Designing a minibinder against a DUF3850 domain

A phenylalanine, carried on a strand and touched by two binder helices, marked the site on this target, a DUF3850 domain-containing protein from the Terrabacteria group. The 73-residue minibinder met the site with helices 2 and 3 and an acidic tail loop. All structures and binding effects here were computed, and none was measured.

Target sequence: MVTHKIKILPEYFKAVAEGRKTFEIRNNDRNYREGDTVVLQEWDGQYTGFQITKQIGFVTDFEQKPGYVVFGLV

Starting binder: SEELRRVYREIRNAAEEAAREAKRKGTSPPDAEAALWKAGSEIAKRHGMEKEFLAILASLAWEYGFHDPDDDE

A model of the two together, with the target as the first chain:
Amino acid sequence: MVTHKIKILPEYFKAVAEGRKTFEIRNNDRNYREGDTVVLQEWDGQYTGFQITKQIGFVTDFEQKPGYVVFGLV
Amino acid sequence: SEELRRVYREIRNAAEEAAREAKRKGTSPPDAEAALWKAGSEIAKRHGMEKEFLAILASLAWEYGFHDPDDDE
């Protein structure tokens, strides 16, 4: 189990916090795997001090751009 | 089966219609992503096609510019 810390812009952070955004699309340079933890750190040019912790649901690269995956936030 | 292919197309069409509307209205990117999700998620869940739907959604978010920027430290 791995914990990934990733930056997220305020508009997207709010959507995750309000349950409107339940997925992420990322370059898989960090090898995101189902069951890993992601910490979404709000960043607007600097860290704001707010963050949200989620678990990675299923991961798929089906029909995505080379090197990219989409994964669910649970 | 032919039914599953029909459902796949229905989900894709609903999500793309939502994407076009969001672009036309100038909807903010995260709200546009939410609209795409809303357009197809119930259909996908009812037919057990959540993975296929998420892939469609991600592809459309890329095409229309609604995805959030990559984190790069």

Each design was made from the baseline, meaning the best binder up to that point. Swapped residues always belong to the binder.

1. P30F and D70W replaced a helix 2 proline resting on target E11 and Y12 and a tail aspartate hydrogen-bonded to target Y68. Modelled in complex, this variant was seemingly a weaker binder. No reliable pose emerged, so neither added aromatic ring could be singled out.

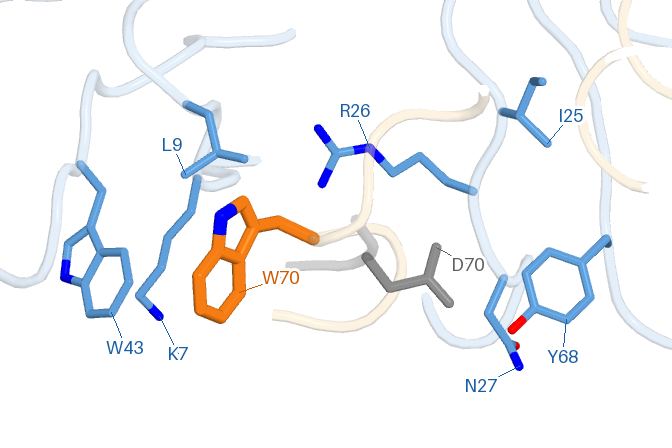
D70W near target K7, W43 and Y68, with the old side chain gray, the new one orange and target residues blue. Only one of the repeated predictions is pictured each time, with dashes for its possible hydrogen bonds; a bond that most other predictions lack is treated as absent in the text.

2. E52P, W62R and D70A changed a helix 3 position without steady contacts, a helix 3 tryptophan against target I25, K65 and Y68, and the tail's partner for Y68. This form was predicted to perform worse than the baseline. Its placement was uncertain; proline may have disturbed the helix, though the other swaps also altered contact residues.

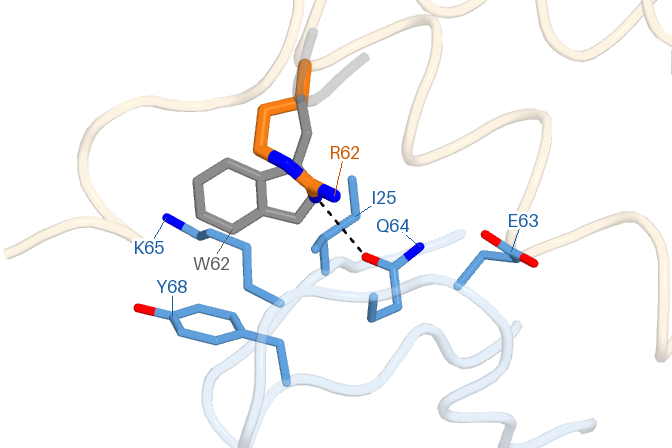
W62R beside target I25, K65 and Y68.

3. E33R, D70I and D72E altered a helix 2 glutamate touching target K21 and F23, the aspartate on target Y68, and a tail residue with no steady partner. Engineered into the baseline, they tightened predicted binding and were carried forward. R33 gave up the K21 salt bridge but lay against target Y12 and F23, bonding to the latter's backbone. I70 reached target K7, and binder W37 gained contacts. This design alone could not assign the credit.

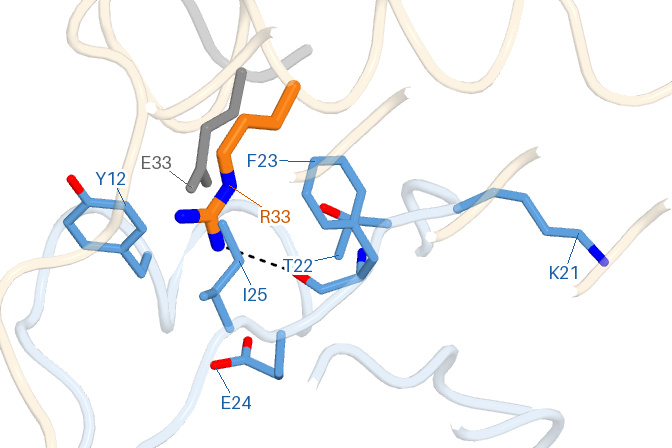
E33R among target Y12, K21 and F23.

4. R33F, W62R and E72D replaced the arginine on target Y12 and F23, the tryptophan on target I25 and K65, and an unengaged tail glutamate. The modelled association seemed to deteriorate sharply. There was no dependable pose from which to read a cause.

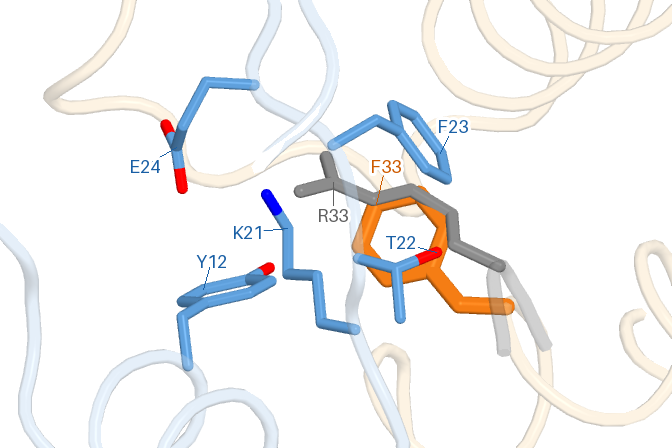
R33F near target Y12, K21 and F23.

5. R33E returned the residue on target Y12 and F23 to glutamate. By prediction, the binder ranked far above the baseline, and it became the new one. E33 regained its salt bridge to target K21 while still touching F23, suggesting that an acid suited this spot beside a lysine. Only D70I and D72E now differed from the start, so that pair evidently supplied the gain in design 3.

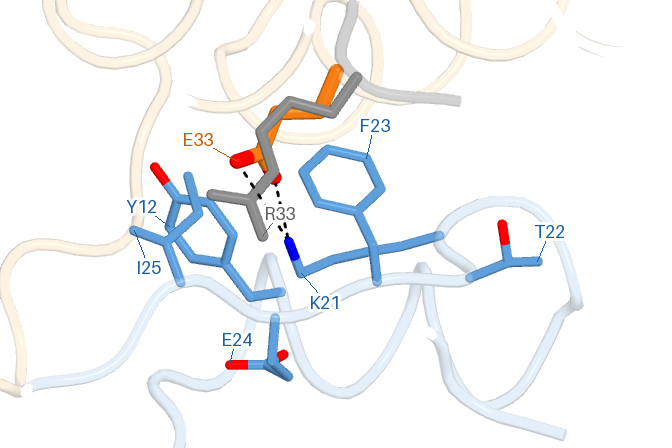
R33E alongside target K21 and F23.

6. E33Q, D71S and E72D changed the partner of target K21, a tail aspartate touching target R26 and the N27 backbone, and a glutamate grazing target Y68. Computed binding was greatly impaired. Q33 kept F23 but lost the salt bridge, and S71 lost the N27 bond, although D72 bonded to Y68. The missing charge at 33 was a plausible cause, but it was not isolated.

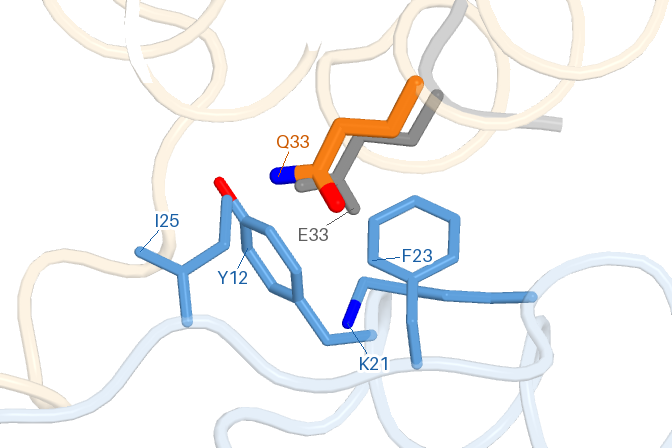
E33Q next to target K21 and F23.

7. K51R and L54E, in helix 3, replaced a lysine on target F58 and a leucine among target F58, V70 and F71. The modelled variant was seemingly a much weaker binder. Both new residues touched only F58, and binder L57 left target F23. Putting a carboxylate into a hydrophobic patch, away from water, was the likeliest cost.

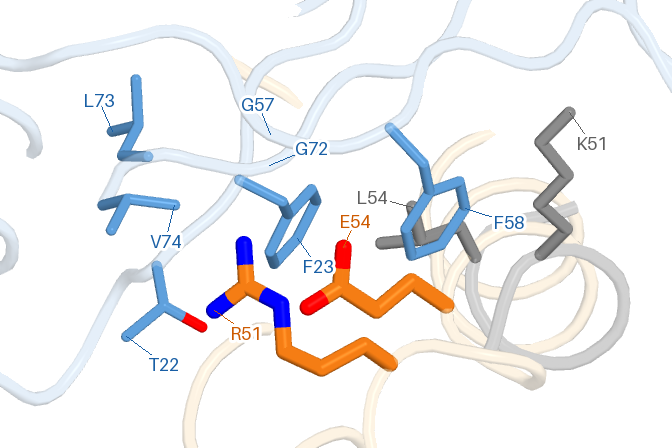
L54E and K51R near target F23 and F58.

8. Y8K and D68V changed a helix 1 tyrosine skimming target E63 and a tail aspartate that touched target L9 and Y12 and bonded to the L9 backbone. This form performed far worse than the baseline in the prediction. V68 kept the packing but could not make that hydrogen bond, and binder H67 and P69 lost their hold on Y12. The aspartate may have been positioning the loop.

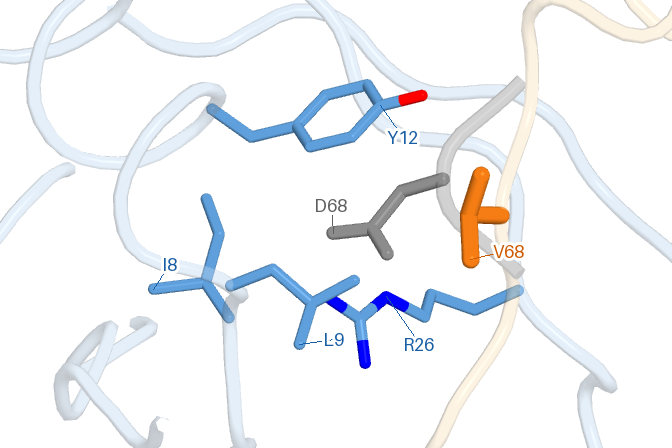
D68V beside target L9, Y12 and R26.

9. A58L enlarged a helix 3 alanine seated on target I25 and V70. Built into the baseline, it loosened predicted binding greatly. L58 touched target I25 and Q64, while binder E50 and K51 came off target F58 and binder L54 lost target F71. The leucine probably lacked room and shifted the helix.

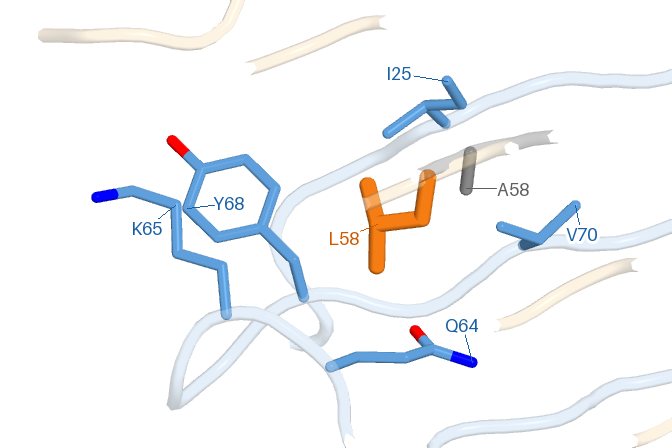
A58L facing target I25, Q64 and V70.

10. D31P, E50F and D68N replaced helix 2's salt-bridge partner for target R20, a helix 3 glutamate on target F58, and the aspartate bonded to target L9. The computed association seemed to deteriorate badly. No pose could be trusted, so helix strain from proline and the loss of acidic contacts remained guesses.

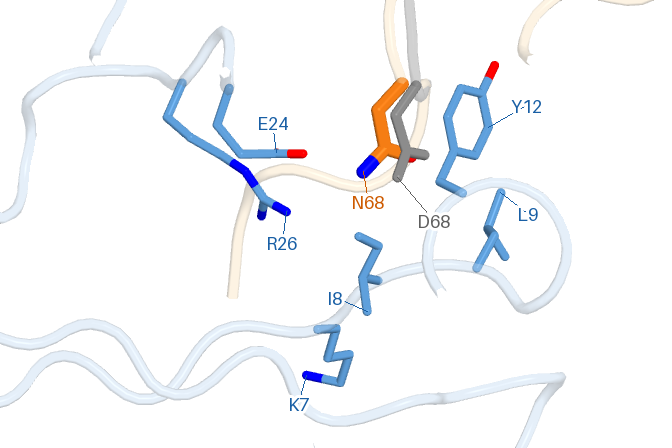
D68N near target L9, Y12 and R26.

11. E33D, A55S and D68E modified the partner of target K21, a helix 3 alanine on target F62 and Q64, and the aspartate on target L9 and Y12. The binder was expected to rank far below the baseline. Yet D33 kept its salt bridge, S55 added a bond to the F62 backbone, and E68 paired with target R26. E68 also neared the like-charged target E24, and the tail lost bonds to target Y12 and N27, but the contacts did not clearly explain so large a drop.

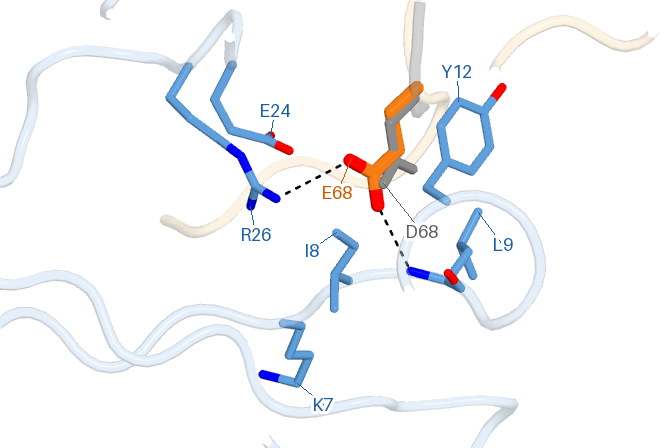
D68E among target L9, E24 and R26.

12. A34P replaced a helix 2 alanine lying against target R20. Predicted binding was severely impaired. P34 still touched R20, and other contacts changed little. Proline lacks the backbone NH that a helix uses for hydrogen bonding, so strain in helix 2 was a reasonable inference.

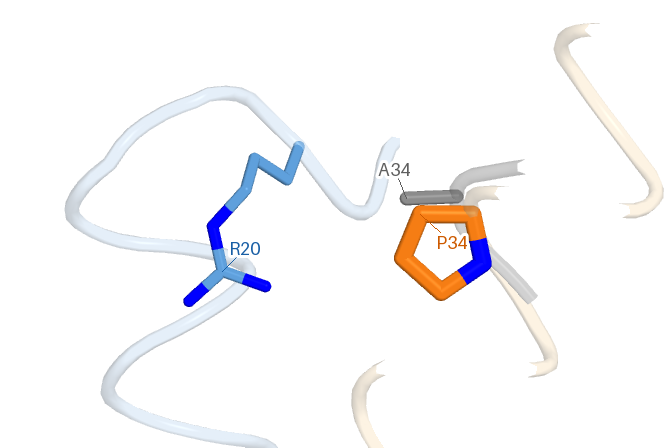
A34P beside target R20.

13. K51E and A58G reversed a charge on target F58 and trimmed the alanine on target I25 and V70. Modelled with the target, this variant was seemingly a much stronger binder, and both swaps were kept. E51 stayed on F58, and G58 only brushed the surface. Binder L54 gained target T60, and binder S59 bonded to the target's E63 backbone. Glycine may have let helix 3 settle closer, although the charge reversal could also have contributed.

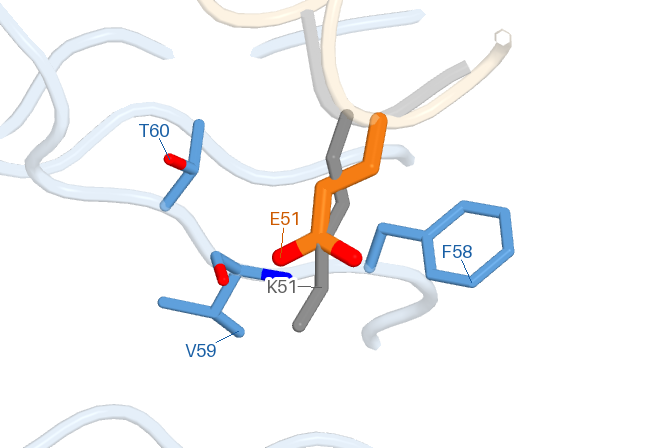
K51E near target F58, V59 and T60.

14. A34Y, W62R and D71S changed the alanine on target R20, the tryptophan on target I25, K65 and Y68, and the aspartate on target R26 and N27. This form was computed to perform better than the baseline and replaced it. Y34 lay against R20, R62 touched K65 despite their like charges, and S71 made only glancing contacts. Binder Y8 also bonded to target E63. Tyrosine against arginine may have helped, but no swap was isolated. W62R and D71S had both appeared in losing designs, a reminder that a combination says little about each member.

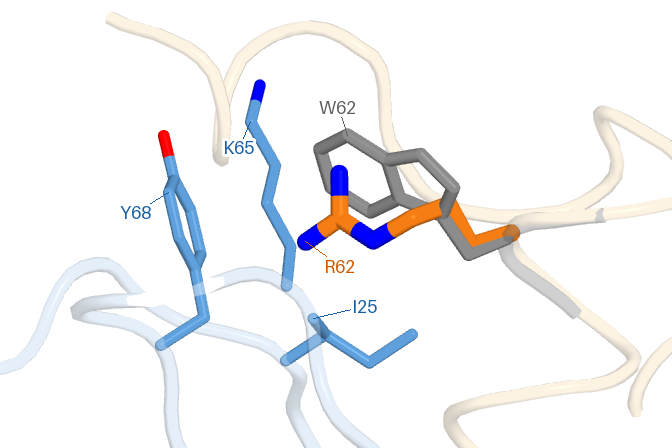
W62R alongside target I25, K65 and Y68.

15. E50I, G58N and D68G replaced the glutamate on target F58, the glycine over target I25, Q64 and V70, and the aspartate bonded to target L9. Engineered into the baseline, they greatly loosened modelled binding. No convincing pose was found, though crowding at 58 and a lost bond at 68 would fit designs 9 and 8.

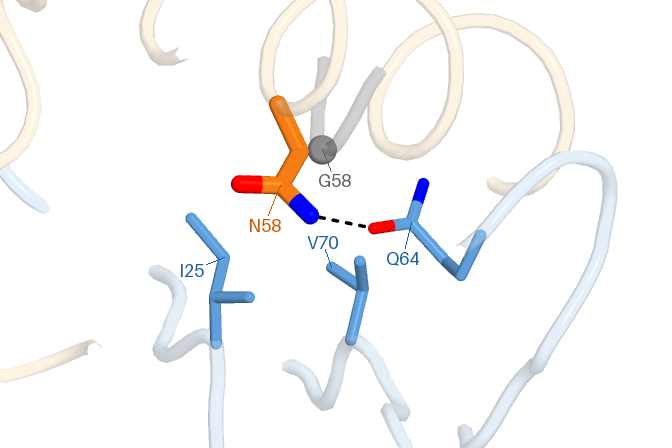
G58N facing target I25, Q64 and V70.

16. E50R, S59N and F66L altered the glutamate on target F58, a helix 3 serine bonded to target E63 and Q64, and a loop residue whose backbone bonded to target Y12. The predicted association seemed to deteriorate steeply. R50 and L66 kept those contacts, but N59 held only Q64, and binder L54 lost target F23 and F71. The longer side chain at 59 may have unseated the helix.

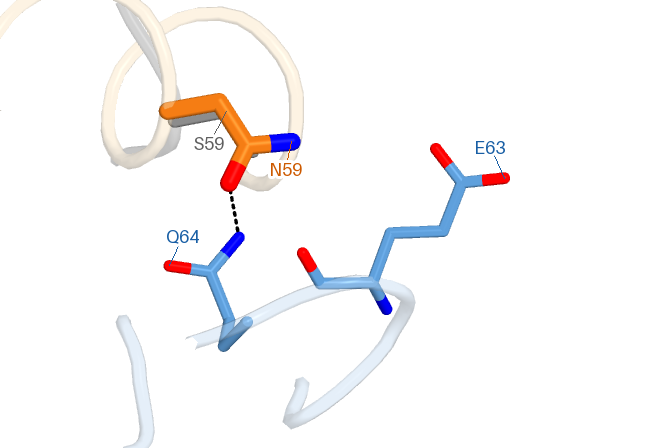
S59N beside target E63 and Q64.

17. A55N, G58L and S71W enlarged the alanine on target F62, the glycine over target I25 and V70, and a serine skimming target R26 and Y68. In the prediction, the binder ranked far below the baseline. Its placement was unresolved, but leucine at 58 was a natural suspect after design 9.

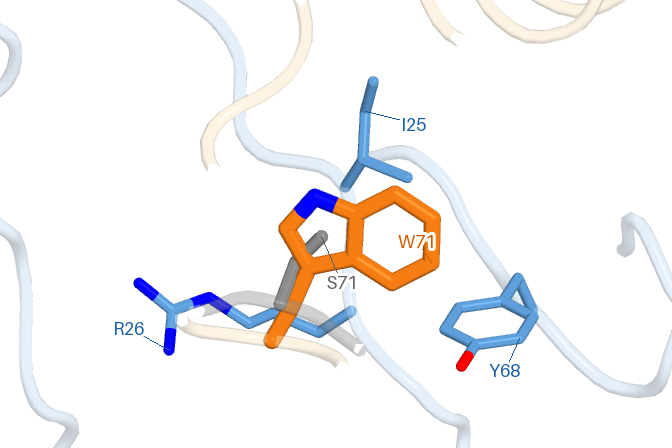
S71W near target I25, R26 and Y68.

18. R62E reversed the charge of the helix 3 arginine lying against target K65. Computed binding was impaired. E62 formed a salt bridge with K65 and the tail gained contacts, so the contacts did not explain the loss. An exposed ion pair may simply have been worth little here.

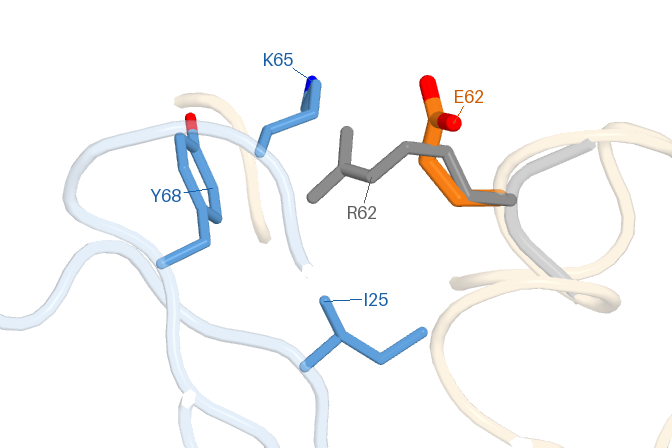
R62E next to target I25, K65 and Y68.

The best binder was design 14, predicted to bind far better than the start. It carried A34Y, K51E, A58G, W62R, D70I, D71S and D72E.

Final binder: SEELRRVYREIRNAAEEAAREAKRKGTSPPDAEYALWKAGSEIAKRHGMEEEFLAILGSLAREYGFHDPISEE

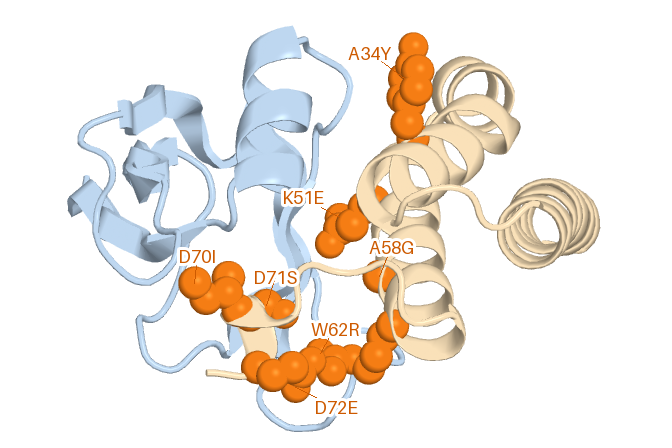
The final complex, with the target pale blue, the binder pale orange and side chains that differ from the start as orange spheres.

The predictions favored a closely seated helix 3. Binder L54 and L57 supplied hydrophobic packing on the target patch of F23, F58, V70 and F71, while small residues at 55, 58 and 59 fitted alongside, with S59 bonding to target E63 and Q64. On helix 2, they favored glutamate at 33 opposite target K21, with binder D31 and Y34 meeting target R20. In the tail, the best designs kept aspartate at 68 on the target's L9 backbone and ended with a hydrophobic I70 against target K7, L9 and W43.

Single swaps argued against arginine at binder position 33, proline at 34, leucine at 58 and glutamate at 62. Combined swaps argued, less directly, against a charge at 54, larger residues at 55 and 59, and replacing D68. An added salt bridge was no guarantee of better predicted binding.